The target is the 2-oxoglutarate-dependent ethylene/succinate-forming enzyme from Pseudomonadota.

Target sequence: MPPHSGLPLNEYLTRCCVSQGNTINPSYHAARVISEREIPIIDIAPLMSGVEGAIESVANEIVAACQRIGFFYIKGHGIPQSTIDTASAVMRDYFRLPSQVKAQCAVNKGQRGWMAVGQARLEGSATHDLKEIFFWGPESWHPRLKNESESLVTDNIWPDADFPSLRQHLLPYYDAARVVGQLLLSAIAIGLGVDRDFFESRYTSPLARGQLVYYPVSSASDENELRFGSSPHTDFGVLTLLLQDHNGGLQVKNRAGEWVAALPVEGTIVCNIGDLLNRWSNESLSSNFHRVINTSGNERHSLVVFLDPDPDAVIDPSELGFPEGLEKYPPITAGEYIQGKNRKNFTQYYSKNPQNVEK

Starting binder sequence: MTEEERLREFIRKYKDKLRKSLGKKMKKLIEAADEGDEKKFKKAEQRLTNQTMFIFASAGFDVDQPKEQLLLLFEVLSE

In silico complex, binder last:
């Protein structure tokens, strides 16, 4: 056993850190700071009970978090634990299916279906992310959206023939998460001092997309080559609800440029805002870089719901009550914005241009 | 220059636009104060504070002292 092999103690400890897969690249891990206080835990039960003063207090907590780190946990969200447990179990069972079974629902150009490990690459990443994904979206669309791009408005691809329980058990969670997301948007409007119904008229047939994400056990080689489960990125949309498991590995970049761990907290869902809401709020709300590093020694699962506006909704910062002439962005539809981001990612992937690492 | 000094300069620069944008909320706050209605006053104060902090945050200011920053708005607008 090494500690009594005649090596100096600090030299032995250095070798132990390297041999245990600890990175020696200081910039890769240099700003890893663990603090529960930086990412607040917010009880949102008052949003559902309707007590006047309590709603506004919760709304103010949410907006304060969004103005600083852009991330918060929610508890008291009202989603039954049985709904969460059932969705989590079916997710795990789905990823255990043989790859050739999952490949029957291979991801299409509308980003619906299954994407194998090694095919996911975010803009600016020099390597593939260590993750496997199942993508879905709304089961139906308002008829006015029939001429929207198939890259956004398209049908789901469910493995109903081989694994019908995925759809059956996943959709109740997805539907509940959308309801919670709408409550959060109403709270954000209140906390910004605007009409609580501001977002509602822009979410009549929303881009509410979901991802099941599987992160395999990482190897020492993966860590030495700086392979992420999810490379550093911001979300493109408005609001993200993340149901993570107990393994950890999610990190968020704070305003000081430090990486802060978003540790799993029992009974919570992680929420963050994205680039479209940062734009819509005239940069009042922060869209923060985040990443996943799966160094737990265990596989990791997460269930993500993105709650973005109707594809034809006009995103106009001037409508949020800024003084005239202080708007930073011209109007754009949600669909145009998101397609623009998707095209940029696609182009960077094939051109090998790692722009997102520097964003 | 201090964050407070930067905020004073911002308010002075956009004084007329801020009065126009926040005027209804400021009027409701003053009316609630004149009526002596504590519940109306707290509600009006919160709505005005939220919109003011939204504008300040958009302009790049930290909004971690909202009561002090709202008072600063009134001080500068009264100059």
């Amino acid at each position: 056993m090494p500690p009594h092999s005649g090596l100096p103690l600090n030299e032995y400890l250095t070798r132990c850190c390297v041999s245990q897969g600890n990175t020696i690249n200081p910039s890769y891990h240099a700003a890893r700071v663990i603090s529960e206080r930086e990412i607040p835990i917010i009880d949102i039960a008052p949003l559902m009970s309707g007590v006047e003063g309590a709603i506004e207090s919760v709304a103010n907590e949410i907006v304060a978090a969004c103005q600083r780190i852009g991330f918060f946990y929610i508890k008291g969200h009202g989603i039954p634990q049985s709904t969460i447990d059932t969705a989590s179990a079916v997710m795990r069972d789905y990823f255990r299916l043989p790859s050739q079974v999952k490949a029957q629902c291979a991801v299409n150009k509308g980003q619906r279906g299954w994407m194998a490990v090694g095919q996911a690459r975010l803009e600016g990443s020099a390597t593939h992310d260590l993750k496997e994904i199942f993508f879905w979206g709304p089961e139906s669309w308002h008829p006015r959206l029939k001429n929207e791009s198939e890259s956004l408005v398209t049908d789901n691809i469910w493995p109903d023939a081989d694994f019908p329980s995925l759809r059956q058990h996943l959709l109740p969670y997805y539907d509940a998460a959308r309801v919670v997301g709408q409550l959060l948007l109403s709270a954000i409007a209140i906390g910004l001092g605007v009409d609580r119904d501001f977002f509602e008229s822009r979410y009549t047939s929303p881009l509410a997309r979901g991802q099941l994400v599987y992160y395999p056990v990482s190897s020492a080689s993966d860590e030495n080559e700086l392979r992420f489960g999810s490379s550093p990125h911001t979300d493109f949309g408005v609001l993200t609800l993340l149901l993570q498991d107990h393994n950890g590995g999610l990190q968020v970049k704070n305003r000081a440029g430090e990486w802060v761990a978003a540790l799993p907290v029992e009974g919570t869902i992680v929420c963050n805002i994205g680039d479209l809401l940062n734009r819509w709020s005239n940069e009042s709300l922060s869209s923060n870089f985040h990443r996943v590093i799966n160094t737990s020694g265990n596989e990791r699962h997460s269930l993500v719901v993105f709650l973005d506006p109707d594809p034809d909704a006009v995103i106009d910062p001037s409508e949020l009550g800024f003084p005239e002439g202080l708007e930073k962005y011209p109007p754009i539809t949600a669909g145009e914005y998101i397609q623009g981001k998707n095209r940029k990612n696609f182009t960077q992937y094939y051109s090998k241009n790692p722009q997102n690492v520097e964003k | 220059m201090t964050e407070e000094e930067r905020l004073r300069e911002f308010i002075r620069k956009y004084k007329d636009k801020l009065r126009k944008s926040l005027g209804k909320k400021m009027k409701k706050l003053i009316e609630a104060a004149d009526e002596g209605d504590e519940k109306k006053f707290k509600k009006a104060e919160q709505r005005l504070t939220n919109q003011t902090m939204f504008i300040f945050a958009s302009a790049g200011f930290d909004v971690d002292q909202p009561k002090e920053q709202l008072l600063l708005l009134f001080e500068v607008l009264s100059e």

All structures and effects on binding described here are computed predictions, not measurements.

## Step 1: position 10

Mutating the binder's phenylalanine 10 to leucine has a strongly negative predicted effect. Phe10, in the first helix, only grazes the target's Leu326, yet the variant has no reliable binding pose. So light a contact does not explain the loss, though the ring may help support the binder's own fold. The starting design remains the parent sequence.

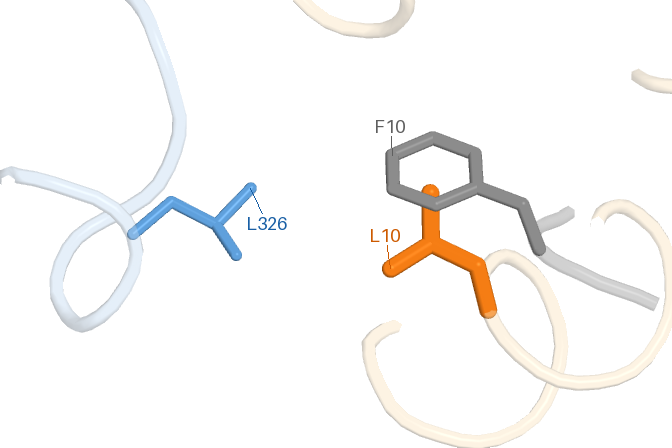
Phenylalanine 10 to leucine beside the target's Leu326, with the old side chain in gray, the new one in orange and target residues in blue. These views use one predicted model apiece and draw its polar contacts as dashes; the text counts only contacts that most of the models share.

## Step 2: positions 10 and 21

With phenylalanine 10 to lysine and serine 21 to alanine, the design ranks far worse and cannot be placed confidently on the target. The binder's Ser21, also in the first helix, hydrogen bonds to the backbone of target Gly321 and rests against target Pro323. Alanine lacks the hydroxyl for that bond, while lysine puts a charge where a hydrophobic ring was. Either could be responsible, and neither is kept.

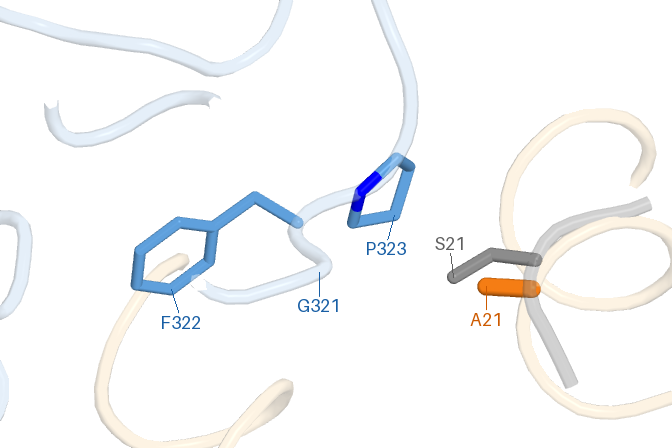
Serine 21 to alanine near target Gly321, Phe322 and Pro323, with the variant overlaid on the parent's pose.

## Step 3: positions 21 and 62

Serine 21 to leucine, together with aspartate 62 to glutamate, is predicted to be highly deleterious. No dependable pose emerges. Leucine brings bulk and no hydroxyl to the site beside target Gly321. The binder's Asp62, in a loop, forms a salt bridge with target Arg255, and glutamate holds the same charge farther out. The two effects cannot be separated, and both mutations are dropped.

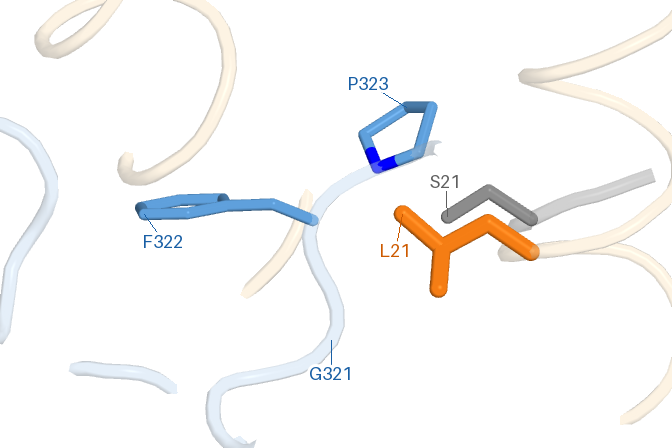
Serine 21 to leucine next to target Gly321, Phe322 and Pro323.

## Step 4: position 50

Changing asparagine 50 to leucine makes the modelled interaction much weaker, leaving the pose uncertain. From the binder's second helix, Asn50 hydrogen bonds to target Asn60 and the backbone of target Ile190, and lies against target Gly191. Leucine is similar in size but can make neither bond, which suggests that this site needs the polar amide. The parent sequence keeps Asn50.

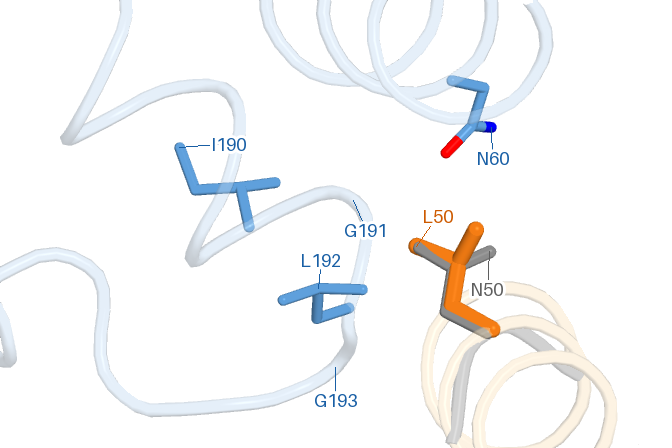
Asparagine 50 to leucine near target Asn60, Ile190 and Gly191, with the variant superimposed on the parent's pose.

## Step 5: positions 10 and 17

Predicted affinity decreases sharply with phenylalanine 10 to threonine plus lysine 17 to arginine. The binder's Lys17, in the first helix, hydrogen bonds to the backbone of target Glu324. Arginine could in principle do likewise, but there is no credible pose in which to check. Loss of the Phe10 ring, common to steps 1 and 2, is a plausible cause, though arginine may contribute. The pair is discarded.

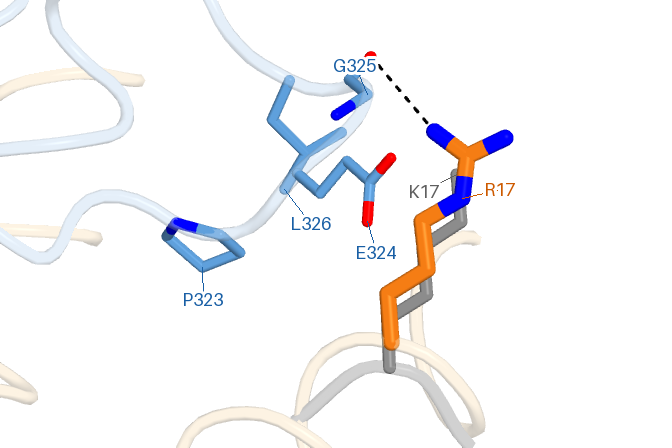
Lysine 17 to arginine alongside target residues Pro323 to Leu326.

## Step 6: position 46

Glutamine 46 to asparagine ranks far better. In the binder's second helix, Gln46 only brushes the target's Glu56 and Asn60, whereas Asn46 packs against Glu56 and hydrogen bonds to Asn60. The shorter side chain appears to hold its amide at a better distance from this target helix, with less flexibility to give up on binding. The gain comes even though the binder's Gln51 loses its hydrogen bond to the backbone of target Gly321. This variant becomes the parent sequence.

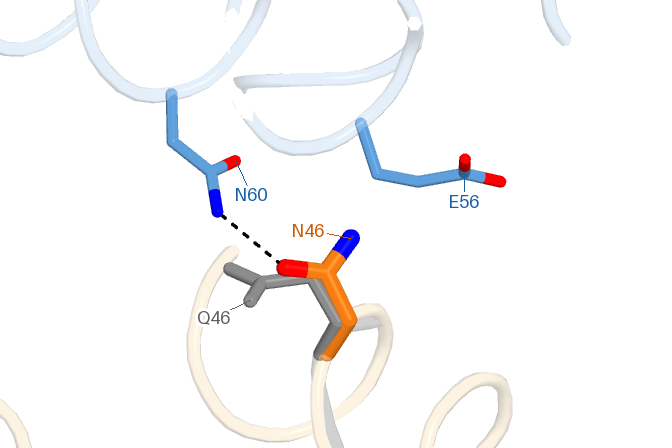
Glutamine 46 to asparagine at target Glu56 and Asn60, with the earlier binder overlaid on the new pose.

## Step 7: position 53

Methionine 53 to lysine is predicted to be neutral. Both side chains make only glancing contact with target Gln67 from the second helix. Elsewhere, the binder's Gln51 trades a backbone hydrogen bond with target Leu320 for one with Leu192, and settles against target Gly193. Binder Lys17 exchanges its bond to target Glu324 for packing on Leu326, and the salt bridge from binder Asp62 to target Arg255 disappears. These changes may roughly cancel, and the parent sequence stays as it is.

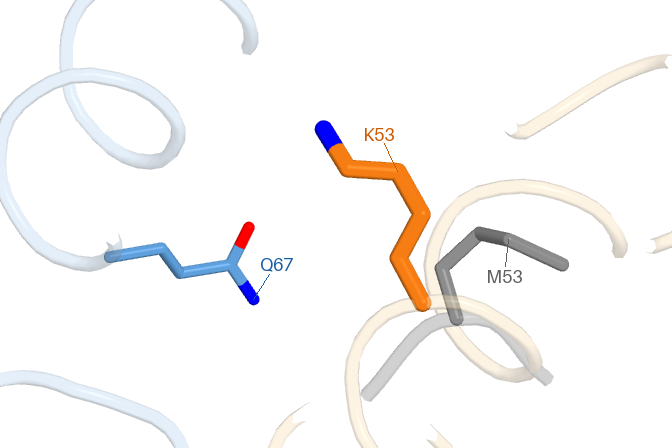
Methionine 53 to lysine beside target Gln67.

## Step 8: position 71

Leucine 71 to tyrosine leaves predicted affinity about the same. The position is in the binder's third helix, and neither residue has a persistent contact with the target. The pose moves, but the larger ring finds no steady partner, so there is no evident benefit. The mutation is not carried forward.

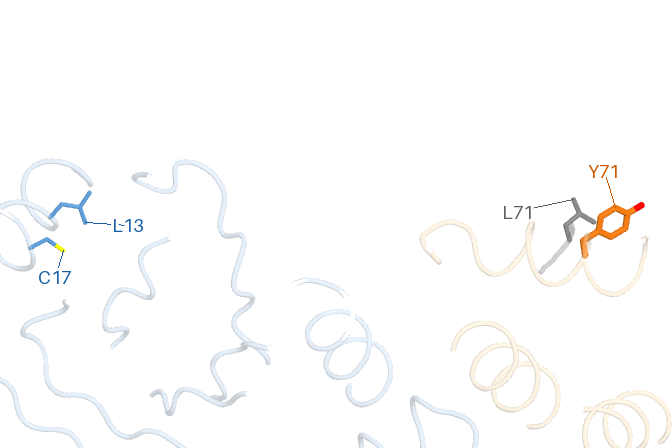
Leucine 71 to tyrosine, shown with target Leu13 and Cys17.

## Step 9: position 45

The predicted effect of glutamate 45 to proline is strongly negative. Neither residue steadily touches the target, but proline lacks a backbone amide hydrogen and probably distorts the second helix right beside the binder's Asn46. The pose shifts, and Asn46 hydrogen bonds to target Glu56 instead of Asn60. A new salt bridge between binder Asp64 and target Arg68 does not compensate, and Glu45 stays.

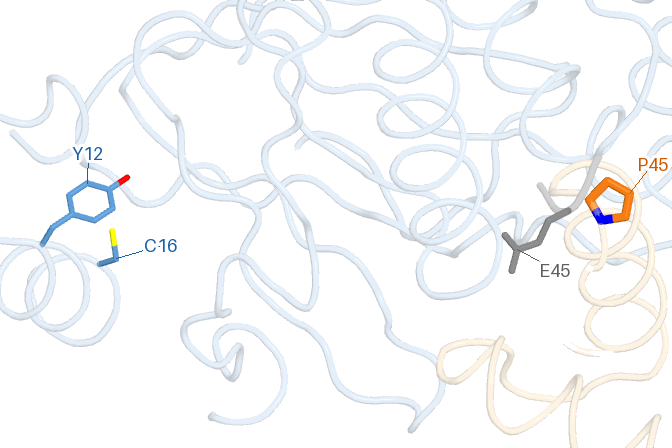
Glutamate 45 to proline, shown with target Tyr12 and Cys16.

## Step 10: positions 54 and 63

Combining phenylalanine 54 to tyrosine with valine 63 to tyrosine gives a weaker modelled interaction. Phe54, in the binder's second helix, nestles among the target's Leu192, Ser281, Ser284, Leu320 and Phe322. Tyr54 keeps those neighbors and adds a hydrogen bond to the Leu320 backbone, while Tyr63, in the binder's loop, leans on target Gln67 as valine did.

However, the pose changes, binder Lys17 loses its bond to target Glu324, and binder Gln51 switches from the backbone of target Leu320 to that of Gly321. Added bulk at either position may be displacing the binder. Neither mutation is retained.

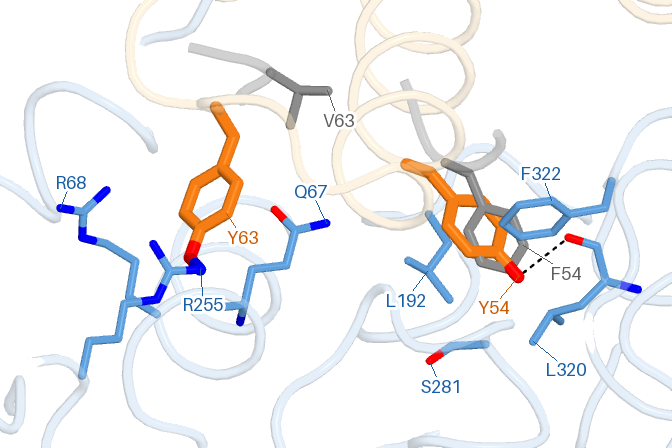
Phenylalanine 54 to tyrosine and valine 63 to tyrosine, with target residues including Gln67, Leu192, Leu320 and Phe322.

## Step 11: position 58

Serine 58 to glutamine ranks far below the parent sequence and yields no trustworthy pose. Ser58, in the binder's second helix, hydrogen bonds to both the side chain and backbone of target Asn282 and sits against target Phe322, while its own backbone bonds to target Lys328. Glutamine is also polar, but is probably too long for such a close fit. Serine is kept.

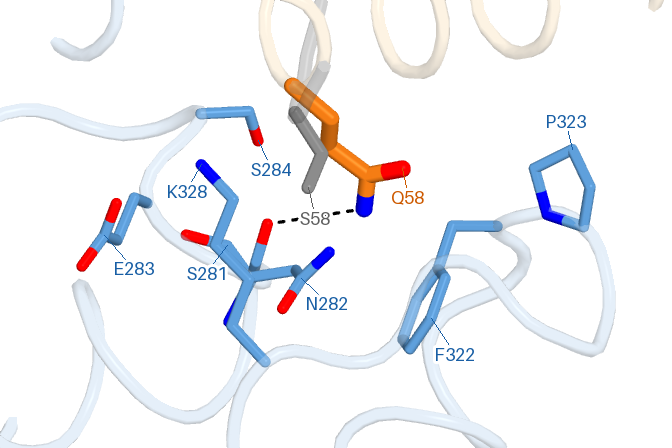
Serine 58 to glutamine among target residues including Asn282, Phe322 and Lys328.

## Step 12: position 57

Predicted affinity decreases steeply when alanine 57 is mutated to phenylalanine. Ala57 rests on target Ser284 from the second helix, and the ring keeps that contact while also reaching target Gln67. But the binder moves: its Asn46 loses the bond to target Asn60, its Ser58 stops packing against target Asn282, and its Asp62 parts from target Arg255. The ring seems to act as a wedge where the surfaces need to lie close, so alanine remains.

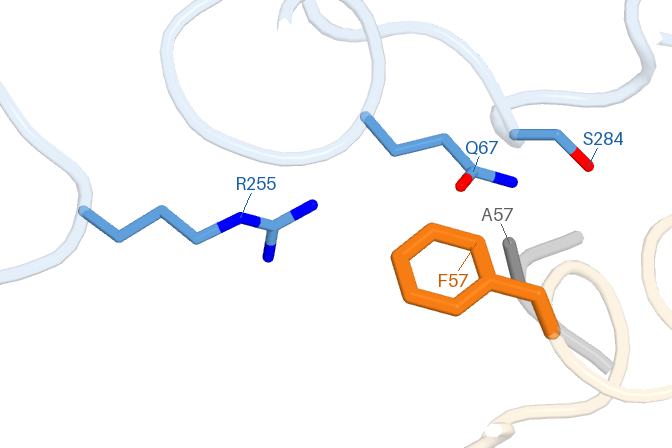
Alanine 57 to phenylalanine near target Gln67, Arg255 and Ser284.

## Step 13: positions 19 and 54

Arginine 19 to glutamine, paired with phenylalanine 54 to alanine, is predicted to be beneficial. Position 19, in the binder's first helix, has no lasting target contact before or after. Ala54 retains only target Phe322 among the ring's former partners, and binder Gln51 regains its hydrogen bond to the backbone of target Gly321.

A smaller residue may let the helix seat more comfortably, which would fit the tyrosine result in step 10. Neither mutation is tested alone, however, so the reduced positive charge at position 19 could also matter. Both enter the parent sequence.

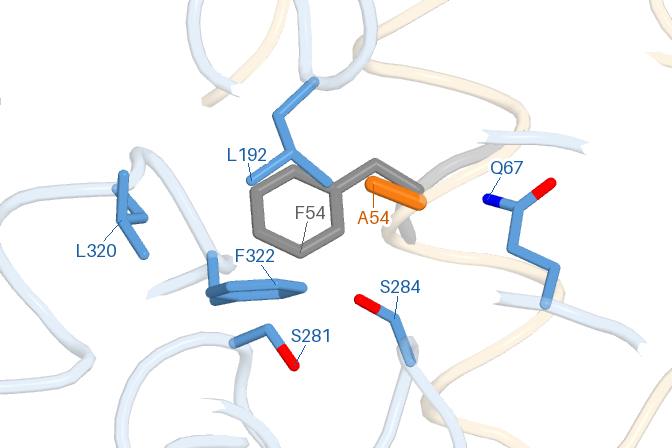
Phenylalanine 54 to alanine, with target residues including Leu192, Ser284, Leu320 and Phe322.

## Step 14: positions 43 and 50

The modelled interaction gets much weaker with lysine 43 to glutamate and asparagine 50 to arginine. In the binder's second helix, Lys43 forms a salt bridge with target Glu52, and reversing the charge removes it. Arg50 gains a salt bridge with target Glu56 and still bonds to target Asn60, but gives up the hydrogen bond to the backbone of target Ile190. The pose shifts, and binder Asn46 loses its bond to Asn60. As in step 4, Asn50 looks hard to replace, though the charge reversal may share the blame. The parent sequence is unchanged.

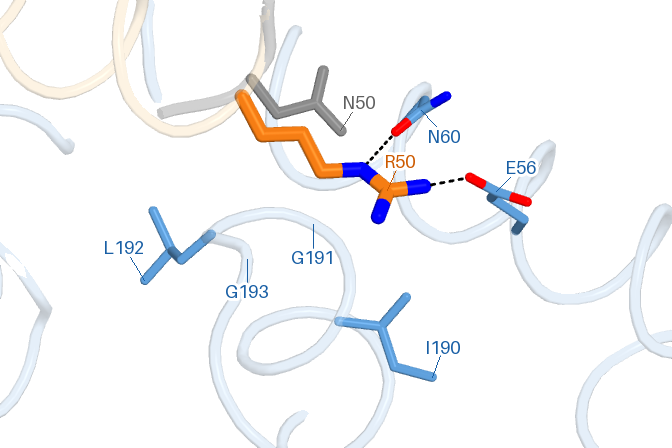
Asparagine 50 to arginine near target Glu56, Asn60 and Ile190, with the parent binder superimposed on the new pose.

## Step 15: positions 10 and 17

Phenylalanine 10 to leucine with lysine 17 to asparagine ranks worse. Leu10 skims target Leu326 just as phenylalanine does, and unlike in step 1, this variant has a defined pose. The binder's Lys17 by now only grazes target Pro323, Glu324 and Gly325, and Asn17 restores a hydrogen bond to the Glu324 backbone. Farther away, binder Ser58 loses its hydrogen bonds to target Asn282, and binder Val63 leaves target Gln67. Those losses may outweigh the gain, but cannot be assigned to either mutation. Both are set aside.

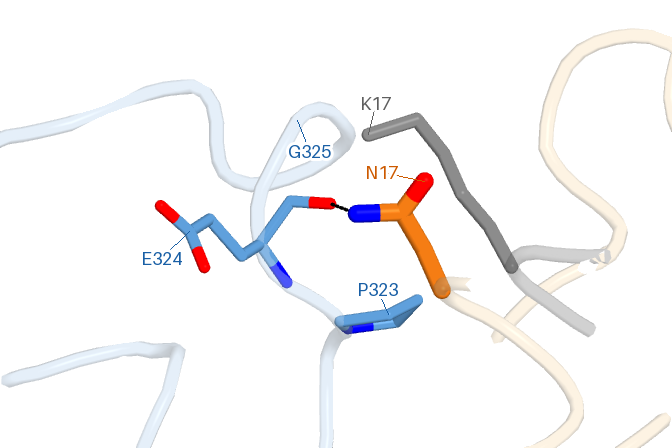
Lysine 17 to asparagine beside target Pro323, Glu324 and Gly325.

## Step 16: positions 17 and 47

Lysine 17 to histidine plus arginine 47 to tyrosine has a large negative predicted effect, with no convincing pose. Arg47, in the binder's second helix, forms a salt bridge with target Asp195 that uncharged tyrosine cannot reproduce. Since binder Lys17 touches the target only lightly, losing this bridge is a plausible explanation, although histidine's part is unresolved. Neither mutation is adopted.

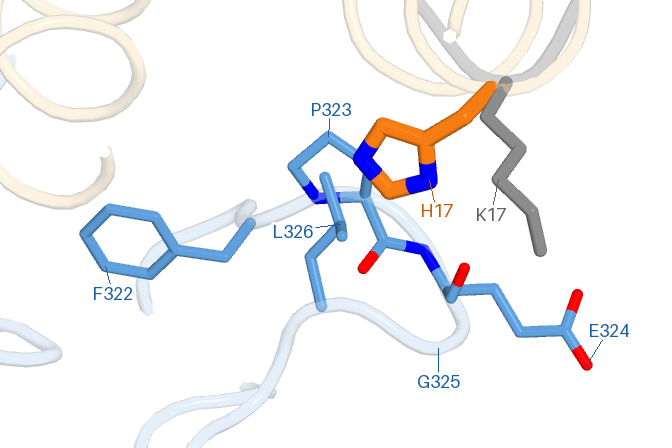
Lysine 17 to histidine near target residues Phe322 to Leu326, with the variant overlaid on the parent's pose.

## The final design and what the predictions favor

The best design is the one from step 13, carrying glutamine 46 to asparagine, arginine 19 to glutamine and phenylalanine 54 to alanine. It ranks far better than the start, and its interface is predicted with confidence.

Final binder sequence: MTEEERLREFIRKYKDKLQKSLGKKMKKLIEAADEGDEKKFKKAENRLTNQTMAIFASAGFDVDQPKEQLLLLFEVLSE

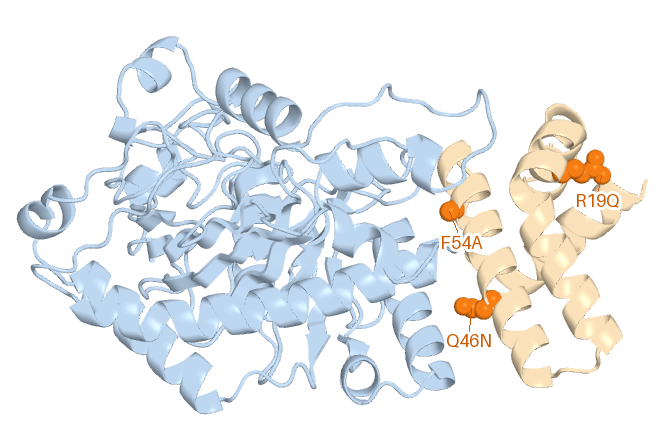
The final complex, with the target in pale blue, the binder in pale orange and side chains that differ from the start as orange spheres.

The predictions favor a binder whose second helix lies close to the target and presents short polar side chains. The clearest cases are binder Asn46 at target Glu56 and Asn60, binder Asn50 at target Asn60 and the Ile190 backbone, and binder Ser58 at target Asn282. Alanine suits position 57, against target Ser284, and probably position 54, against target Phe322, although that evidence comes from paired mutations.

Along the target loop from Gly321 to Leu326, the binder's Ser21 and Gln51 supply hydrogen bonds to the backbone, while its Tyr14 and Ile55 provide hydrophobic packing. Complementary charges complete the modelled interface: binder Lys20, Lys43, Arg47 and Asp62 pair with target Glu324, Glu52, Asp195 and Arg255, respectively. None of these charges is tested alone. Binder Phe10 also appears worth keeping despite its slight contact, since every variant lacking it ranks worse.

The predictions disfavor bulk at binder positions 57 and 58, replacement of Asn50, and proline at position 45 in the second helix, while the mutations tried at 53 and 71 make little difference. A new contact tends not to help when it comes at the cost of the hydrogen bonds to target Asn60 and Asn282.